**Step-by-step edits to a nanobody against a bacterial DUF503 domain-containing protein**

Target, a bacterial DUF503 domain-containing protein: MFVHSLCLHLHLPSHSLKGKRGIVKSILARARQDFNVSAAEVDLQDVPDEAVLAFATVTGDRSPGRHLLERLEDRIAEERPDVTIVAAEFEER
Starting binder, a nanobody (VHH) of 120 residues: EVQLVESGGGLVQPGGSLRLSCTTSTSILDKYVMGWYRQAPGKQRELVASIYTTGYTKYADSMKGRFTISRDNARNTVFLEMNNLTTEDTAVYYCNANRVFRFSGESDYWGQGTQVTVSS

Predicted starting complex, target first:
């Protein structure tokens, strides 16, 4: 059993917390829908143009979980060119 | 333990340029946000520029266009290129390393600083 996680620090095009919450909610919902991951905003909740998001999944083998999270990161970058991934960290347990 | 060592400070005339370097004792640039801060006498320490693990850069508003942060991960080194300096840029400049995801309670690392003096 392997638990895989991805943390992303994002710069967002929003200038208000209301605008930010819409962007973050959309990213999290798409990730849950398309990648079967648990997903949440975990830091910088009060910062209108930045967010820290975390994603996690469980697999029986190492490689599929890491590849799934790498594809998730790529999908976010592709679908939201107005969002910048300023830092990313993968972990495996 | 990580040590940060700054270099490149000195005396320069107004309008001049300097390049500061910060070398880390171990390879940390893939996990830490590196930053330059400065502190003038009688003032609070202020952020000048940061460089994130992906290479994304952030600058304080007053520094935009004059200062450039960059890095060389292979040499464990971060740079601050400072152009068109004024007397208001006179300060001690500090290198900082901050863990990008602070779930573990790790503390920052600071260098001892390098003096920059802009005087005619």
């Amino acid at each position: 059993m392997f638990v895989h996680s991805l943390c992303l620090h994002l710069h967002l095009p929003s200038h208000s917390l209301k605008g930010k919450r819409g962007i973050v909610k959309s990213i999290l919902a798409r990730a849950r829908q398309d990648f079967n991951v648990s997903a949440a905003e975990v830091d910088l909740q009060d910062v209108p143009d930045e967010a820290v998001l975390a994603f996690a999944t469980v697999t029986g083998d190492r490689s599929p979980g890491r590849h799934l999270l790498e594809r998730l990161e790529d999908r976010i970058a592709e679908e939201r060119p107005d969002v910048t991934i300023v830092a990313a960290e993968f972990e495996e347990r | 333990e990580v040590q940060l060592v700054e270099s490149g400070g000195g005396l320069v005339q107004p309008g001049g340029s300097l390049r500061l370097s910060c070398t880390t004792s171990t390879s940390i640039l893939d996990k830490y946000v590196m930053g330059w801060y400065r502190q003038a006498p009688g003032k609070q320490r202020e952020l000048v520029a940061s460089i994130y693990t992906t290479g994304y850069t952030k600058y304080a508003d007053s520094m935009k266009g004059r200062f450039t942060i960059s890095r060389d991960n292979a040499r464990n080194t971060v740079f601050l290129e400072m152009n068109n300096l004024t007397t208001e840029d006179t300060a001690v400049y500090y290198c900082n390393a901050n863990r990008v995801f602070r779930f573990s309670g790790e503390s920052d690392y600071w260098g001892q600083g390098t003096q920059v003096t802009v005087s005619s």

Residues are numbered sequentially along each chain. Nothing here was tested at the bench: the structures and the verdicts on binding are all computed predictions.

The site lies on strands of the target. Its middle is mostly nonpolar, with C7, L8, V42, V52, V86 and A87, while E50, E89, E91 and D43 supply negative charge. Strand backbone at I85, V86 and A88 is also within reach of hydrogen bonds. In the starting model, the binder met this surface with two loops. From CDR2, Y52 packed on the target's H9 and V86, T54 hydrogen-bonded to backbone at I85 and V86 and lay against V86 and A87, Y56 packed on H11, T84 and V86, and K58 formed a salt bridge with E50. From CDR3, R99 paired with the target's E89, V100 touched A87, F103 packed on C7 and V42, and F101 had the widest reach, covering C7, L8, H9, V52, A87, A88 and E89. Each step below made its edits on the template, meaning the best design so far.

Step 1. The edits were T53→N in CDR2 + S104→L in CDR3. The double variant is expected to be a stronger binder than the start, and it became the template. T53 had made only slight contact with the target's V86, A87 and A88, whereas the side chain of N53 hydrogen-bonded to the backbone of A88. S104 had no steady partner; L104 packed on the target's E89. Binder F103 also gained contact with V52, while T54 lost its hydrogen bond at I85. The new polar and packing contacts probably outweighed that loss, but the two edits were not separated.

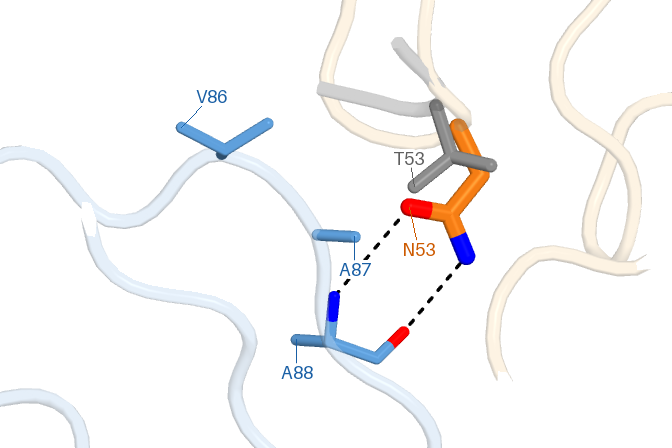
Close-up of T53→N beside the target's V86, A87 and A88, with the old side chain in gray, the new one in orange and the target's residues in blue. Throughout, dashed lines are the polar contacts of just the one model drawn; the text follows the consensus of the predictions, so the two can differ.

Step 2. The edit was L29→F in CDR1. No real change was predicted, and the template stayed as it was. Neither the leucine nor the phenylalanine had a steady contact with the target, so the added aromatic ring probably had nothing there to act on.

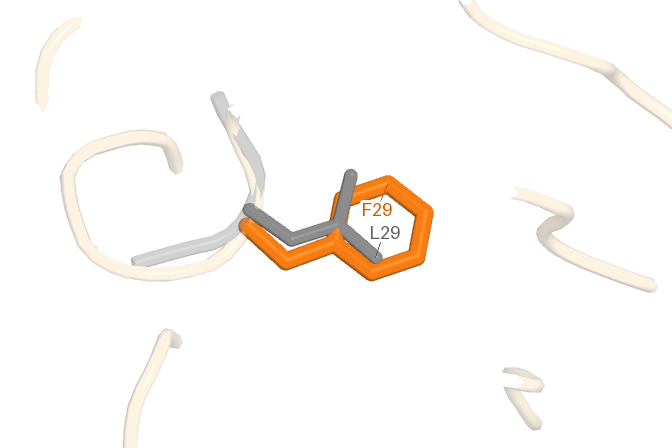
Close-up of L29→F, with no target residue close enough to be drawn.

Step 3. The edit was Y56→R in CDR2. A large predicted loss followed, and the template was kept. Y56 had packed on the target's T84 and V86; with arginine there, the model no longer gave a dependable placement of the binder. A likely reason is that arginine put a charge where an aromatic ring had rested against nonpolar V86.

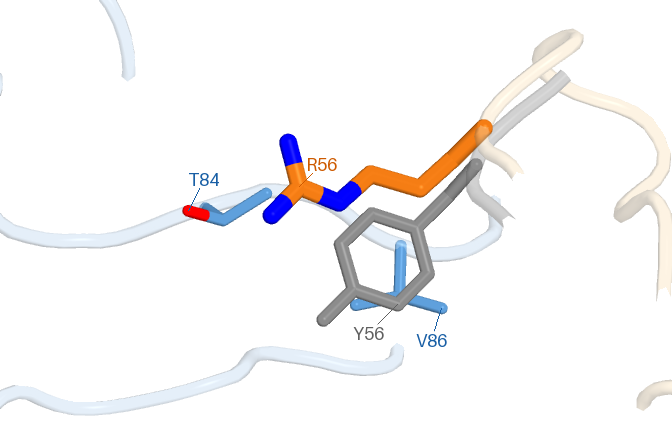
Close-up of Y56→R beside the target's T84 and V86.

Step 4. The edits were N53→M + T54→L, neighbors in CDR2. Together they are expected to make a weaker binder, so neither was carried forward. M53 packed on the target's A87 but gave up the side-chain hydrogen bond to the backbone of A88. L54 packed on I85, V86 and A87 and made a backbone-to-backbone hydrogen bond with V86, yet the side-chain hydrogen bond of T54 was gone. Binder Y56 also lost its contact with T84. The extra nonpolar contact apparently did not repay the lost polar ones, though the share of each edit is unknown.

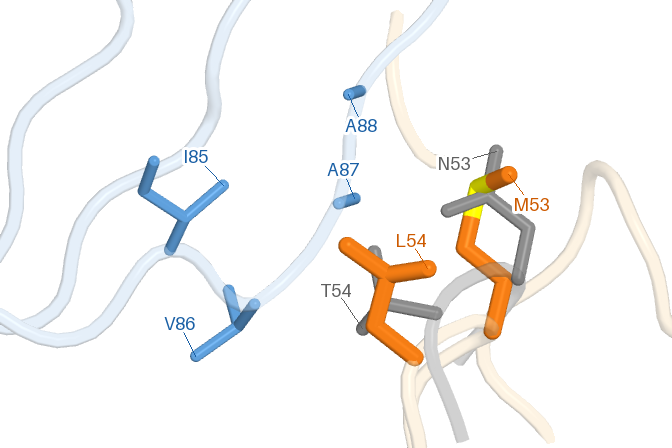
Close-up of T54→L and N53→M beside the target's I85, V86, A87 and A88.

Step 5. The edit was V100→L in CDR3. This single change brought a predicted gain and entered the template. V100 had made only light contact with the target's A87, while L100 packed on it properly. Elsewhere, L104 of the binder picked up contact with C7. Leucine's greater size probably let it cover more of the nonpolar surface.

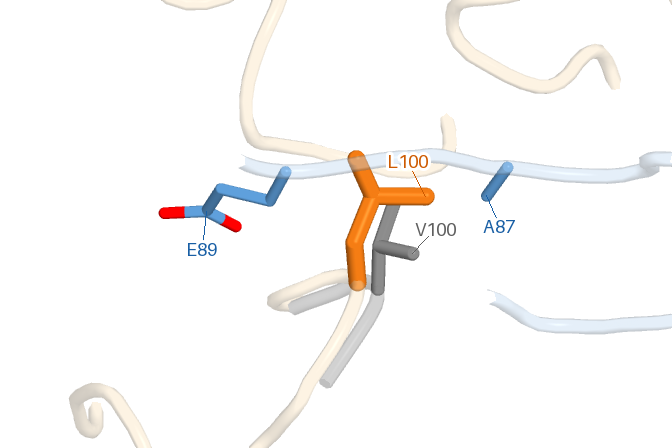
Close-up of V100→L beside the target's A87 and E89.

Step 6. The edit was Y56→W in CDR2. The variant is expected to be a weaker binder, and the template kept its tyrosine. W56 still packed on the target's V86 and reached H11, but it lost T84, and the salt bridge between binder K58 and the target's E50 disappeared. Tryptophan keeps an aromatic surface, so its bulk may be what disturbed the neighboring contacts.

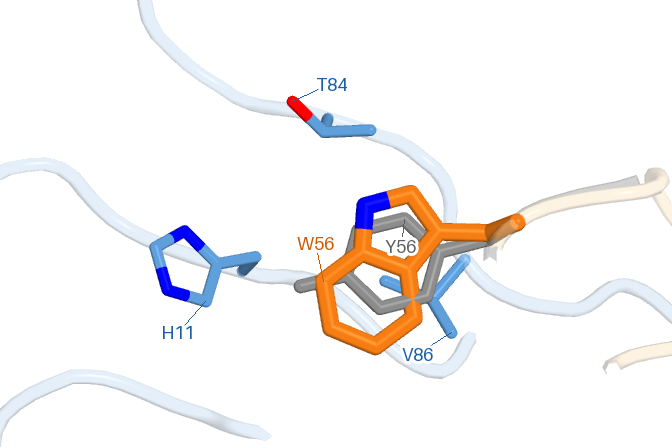
Close-up of Y56→W beside the target's H11, T84 and V86.

Step 7. The edit was L29→F, tried this time on the template from step 5. Once more the prediction hardly moved, and the leucine was retained. As before, neither side chain had a steady contact with the target, which is probably why the swap made no difference.

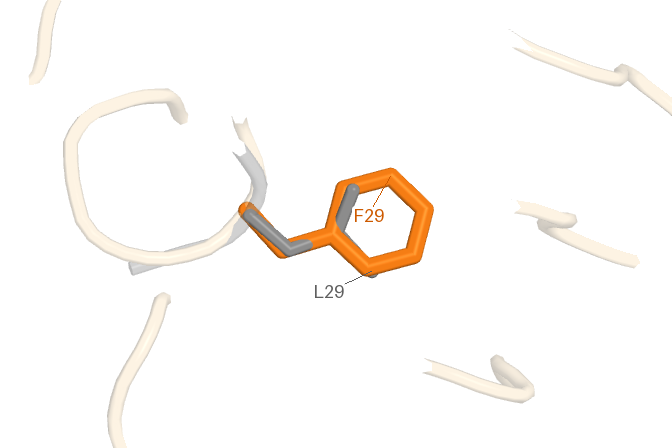
Close-up of L29→F on the later template, with no target residue close enough to be drawn.

Step 8. The edits were N53→T in CDR2 + F103→L and S107→P in CDR3. The combination gave a large predicted loss, and none of it was kept. In the template, N53 hydrogen-bonded to the backbone of the target's A88 and F103 packed on C7, V42 and V52, while S107 touched nothing steadily. The variant had no reliable modelled pose, so its new contacts cannot be read. Losing the asparagine's hydrogen bond and the phenylalanine's ring are both plausible causes, and the contacts do not choose between them or clear the proline.

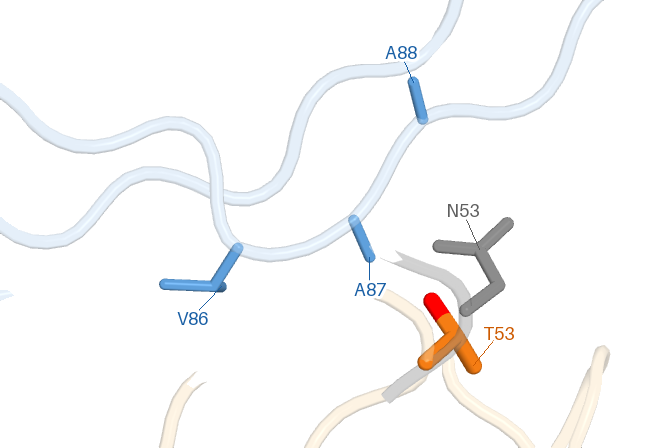
Close-up of N53→T beside the target's V86, A87 and A88.

Step 9. The edit was N98→E at the start of CDR3. Predicted binding stayed about level, and the template was unchanged. Residue 98 had no steady contact with the target before or after. L104 of the binder lost its contact with C7, without a visible cost. A new negative charge probably matters little where it meets no partner.

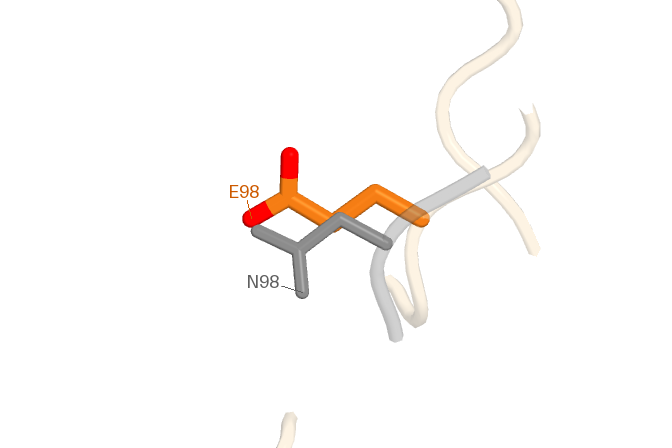
Close-up of N98→E, with no target residue close enough to be drawn.

Step 10. The edits were T54→S + Y56→I in CDR2 and F101→L in CDR3. This variant is expected to be a much weaker binder, and the template stood. Three contact residues had changed at once: T54, with its hydrogen bond to the backbone of V86; Y56, on T84 and V86; and F101, with its broad contact from C7 to E89 on the target. No trustworthy pose came out of the model. Two aromatic rings were lost together, which may explain much of the drop, but no single edit can be blamed.

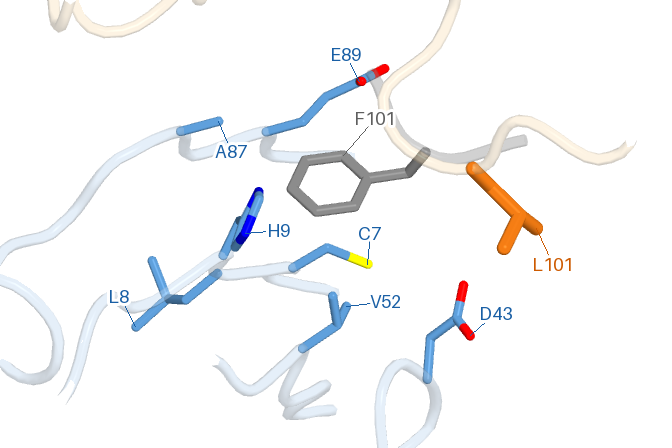
Close-up of F101→L, with the variant laid onto the earlier design's pose, beside the target's C7, L8, H9, D43, V52, A87 and E89.

Step 11. The edits were Y52→H in CDR2 + F101→L and F103→M in CDR3. Again there was a large predicted loss, and the template was not altered. Y52 had packed on the target's V86, F101 on its wide patch, and F103 on C7, V42 and V52. The variant's position on the target could not be modelled with confidence. Replacing three aromatic side chains that all touched the target probably removed too much packing at once, and their separate effects remain unknown.

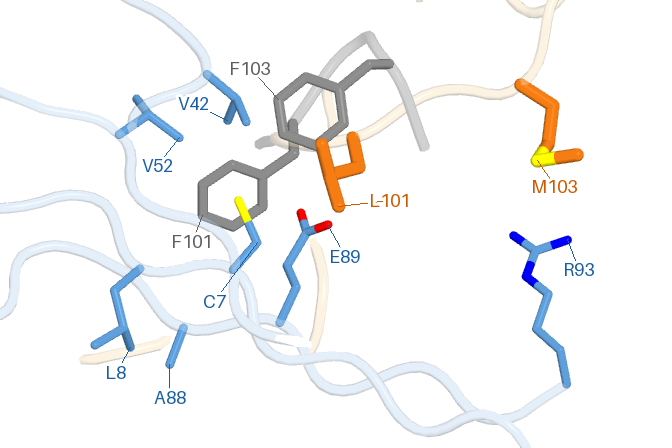
Close-up of F101→L and F103→M beside the target's C7, L8, V42, V52, A88, E89 and R93.

Step 12. The edits were L100→F + F103→L, both in CDR3. A large loss was predicted for the pair, which was dropped. L100 had packed on the target's A87, and F103 on C7, V42 and V52. With both changed, the modelled pose was too uncertain to interpret. The larger ring at 100 may have fitted poorly beside A87, but the change at 103 could equally be responsible.

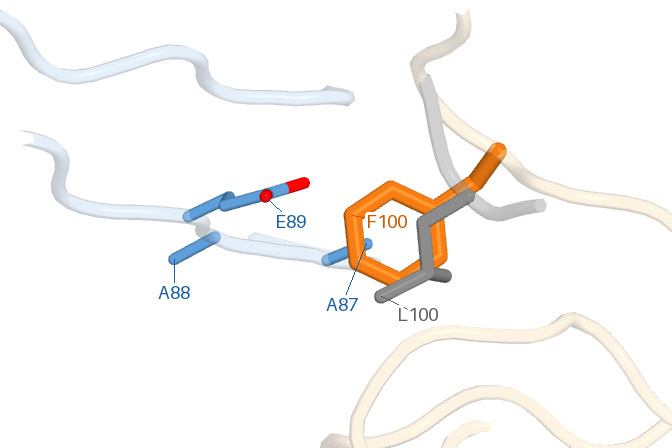
Close-up of L100→F beside the target's A87, A88 and E89.

Step 13. The edits were Y56→L in CDR2 + L100→F in CDR3. The variant is expected to be a far weaker binder, and the template remained in place. Y56 had packed on the target's T84 and V86, and L100 on A87; afterward, no clear pose was found. Leucine lacks both the ring and the hydroxyl of tyrosine, which may have hurt, though phenylalanine at 100 was altered in the same step.

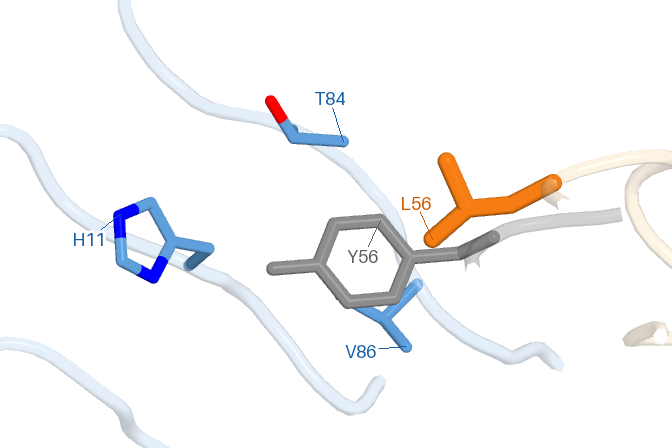
Close-up of Y56→L beside the target's H11, T84 and V86.

Step 14. The edits were Y52→D + T54→S + Y56→F, all in CDR2. Predicted binding fell sharply, and the template was kept. Y52 had packed on the target's V86, T54 had bonded to the backbone of V86 and packed on V86 and A87, and Y56 had covered T84 and V86. The model did not place this variant reliably. An aspartate in place of Y52 would set a negative charge against nonpolar V86, a likely contributor, but the three edits were not tested apart.

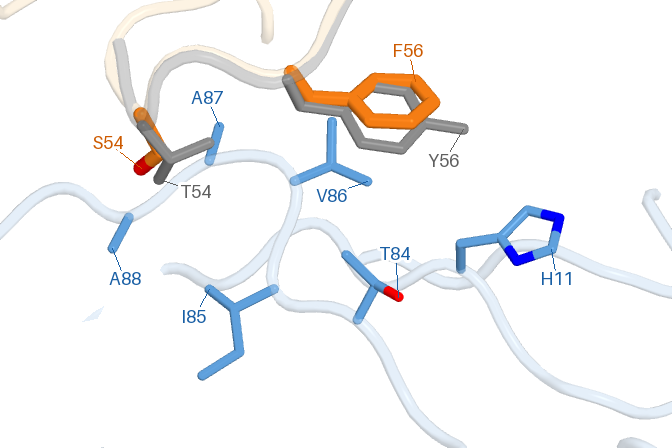
Close-up of Y56→F and T54→S, with the variant laid onto the earlier design's pose, beside the target's H11, T84, I85, V86, A87 and A88.

Step 15. The edits were F103→I + S107→A + D108→E, all in CDR3. Together they gave a predicted gain and became part of the template. I103 kept its packing on the target's V42 but gave up C7 and V52, while residues 107 and 108 had no steady contact either way. Binder R102 now formed a salt bridge with D43. That new pairing of opposite charges may account for the gain, since contact at 103 itself shrank; which edit allowed it is not resolved.

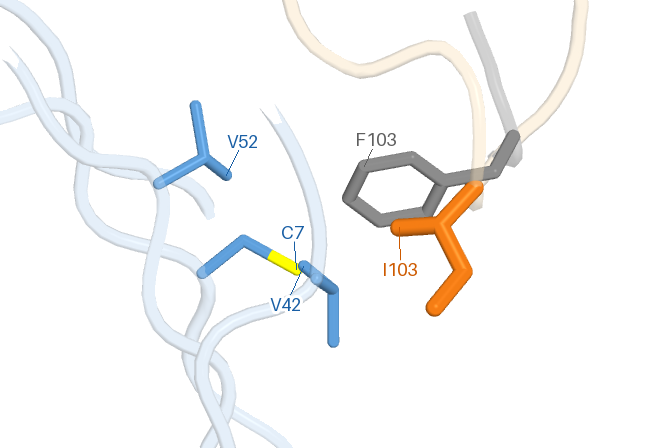
Close-up of F103→I beside the target's C7, V42 and V52.

Step 16. The edits were K31→H in CDR1 + N53→W in CDR2 + F101→M in CDR3. The triple variant carries a large predicted loss, and the template went on without it. K31 had packed on the target's E89, N53 had hydrogen-bonded to the backbone of A88, and F101 had spanned C7, L8, H9, V52, A87, A88 and E89. No dependable pose was modelled. Tryptophan cannot replace asparagine's amide, and methionine has no ring, so either change may have cost binding, as may the loss of lysine.

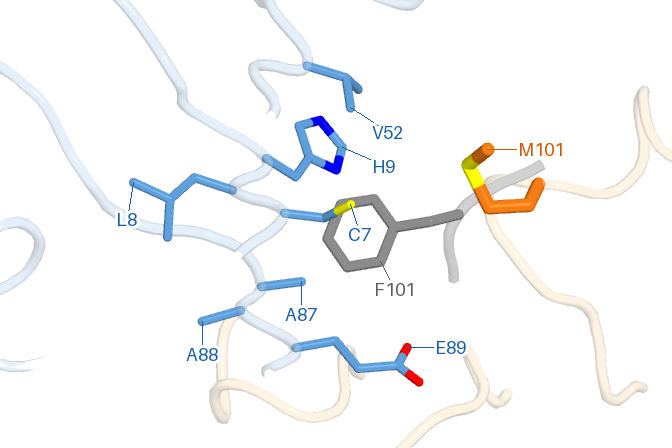
Close-up of F101→M, with the variant laid onto the earlier design's pose, beside the target's C7, L8, H9, V52, A87, A88 and E89.

Step 17. The edit was T54→D in CDR2. On its own it produced a large predicted loss, and threonine stayed in the template. T54 had hydrogen-bonded through its side chain to the backbone of the target's V86 and packed on V86 and A87. With aspartate, the pose became unreliable. The likely reason is a negative charge forced against two nonpolar side chains.

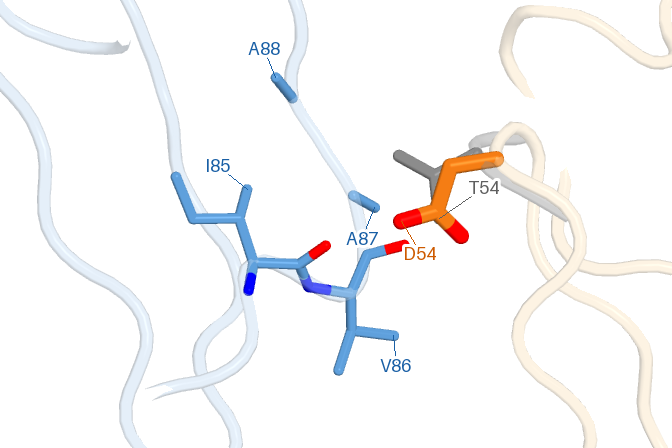
Close-up of T54→D beside the target's I85, V86, A87 and A88.

Step 18. The edits were Y52→Q + Y56→L in CDR2 and I103→K in CDR3. The result is expected to be a much weaker binder, and the template was left as it stood. Y52 had packed on the target's V86 and A87, Y56 on T84 and V86, and I103 on V42. The variant had no well-defined modelled pose. Two aromatic rings were lost and a charge was placed where I103 had met nonpolar V42; any of these may have contributed.

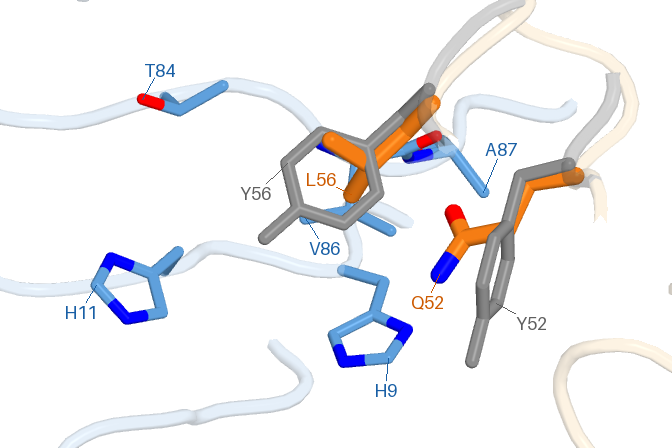
Close-up of Y52→Q and Y56→L, with the variant laid onto the earlier design's pose, beside the target's H9, H11, T84, V86 and A87.

The best design overall was the template from step 15, which carries T53→N, S104→L, V100→L, F103→I, S107→A and D108→E. It is expected to be a much stronger binder than the start, and its modelled interface is confident.

Final binder: EVQLVESGGGLVQPGGSLRLSCTTSTSILDKYVMGWYRQAPGKQRELVASIYNTGYTKYADSMKGRFTISRDNARNTVFLEMNNLTTEDTAVYYCNANRLFRILGEAEYWGQGTQVTVSS

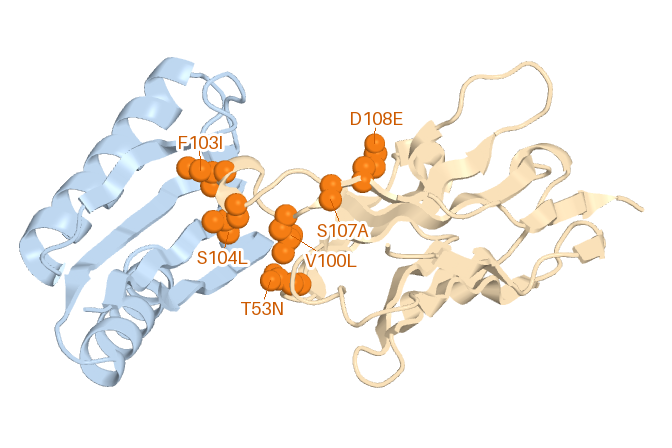
The whole final complex, with the target in pale blue, the binder in pale orange and the side chains that differ from the start shown as orange spheres.

What this target wants, as far as the predictions show, is a nonpolar and aromatic center held in place by polar and charged contacts. In CDR2, they favor tyrosine at 56: arginine alone brought a large loss and tryptophan alone a smaller one, while leucine, isoleucine and phenylalanine appeared only in losing combinations. They favor threonine at 54, which is small, packs on V86 and A87 and hydrogen-bonds to the backbone of V86. Aspartate there failed by itself; serine and leucine lost only in company. Asparagine at 53 suits the backbone of A88, and tyrosine at 52 suits V86 and A87, but the evidence for both comes from combined edits.

In CDR3, phenylalanine at 101 covers the most target surface, and every set that replaced it lost heavily, though it was never changed alone. Leucine at 100 is better supported, having improved on valine in a single edit; phenylalanine there appeared only in losing pairs. Leucine at 104 and isoleucine at 103 came in with winning sets, so their own shares are uncertain.

The target's acidic residues favor positive partners: K58 with E50, R99 with E89 and R102 with D43. None of these three was itself edited, so their value is inferred from the contacts. The predictions advise against placing charge on the nonpolar patch, most clearly at 54 and 56, and against giving up side-chain hydrogen bonds to the strand backbone merely for more grease. Positions 29 and 98, which do not touch the target, offered little to gain from the edits tried.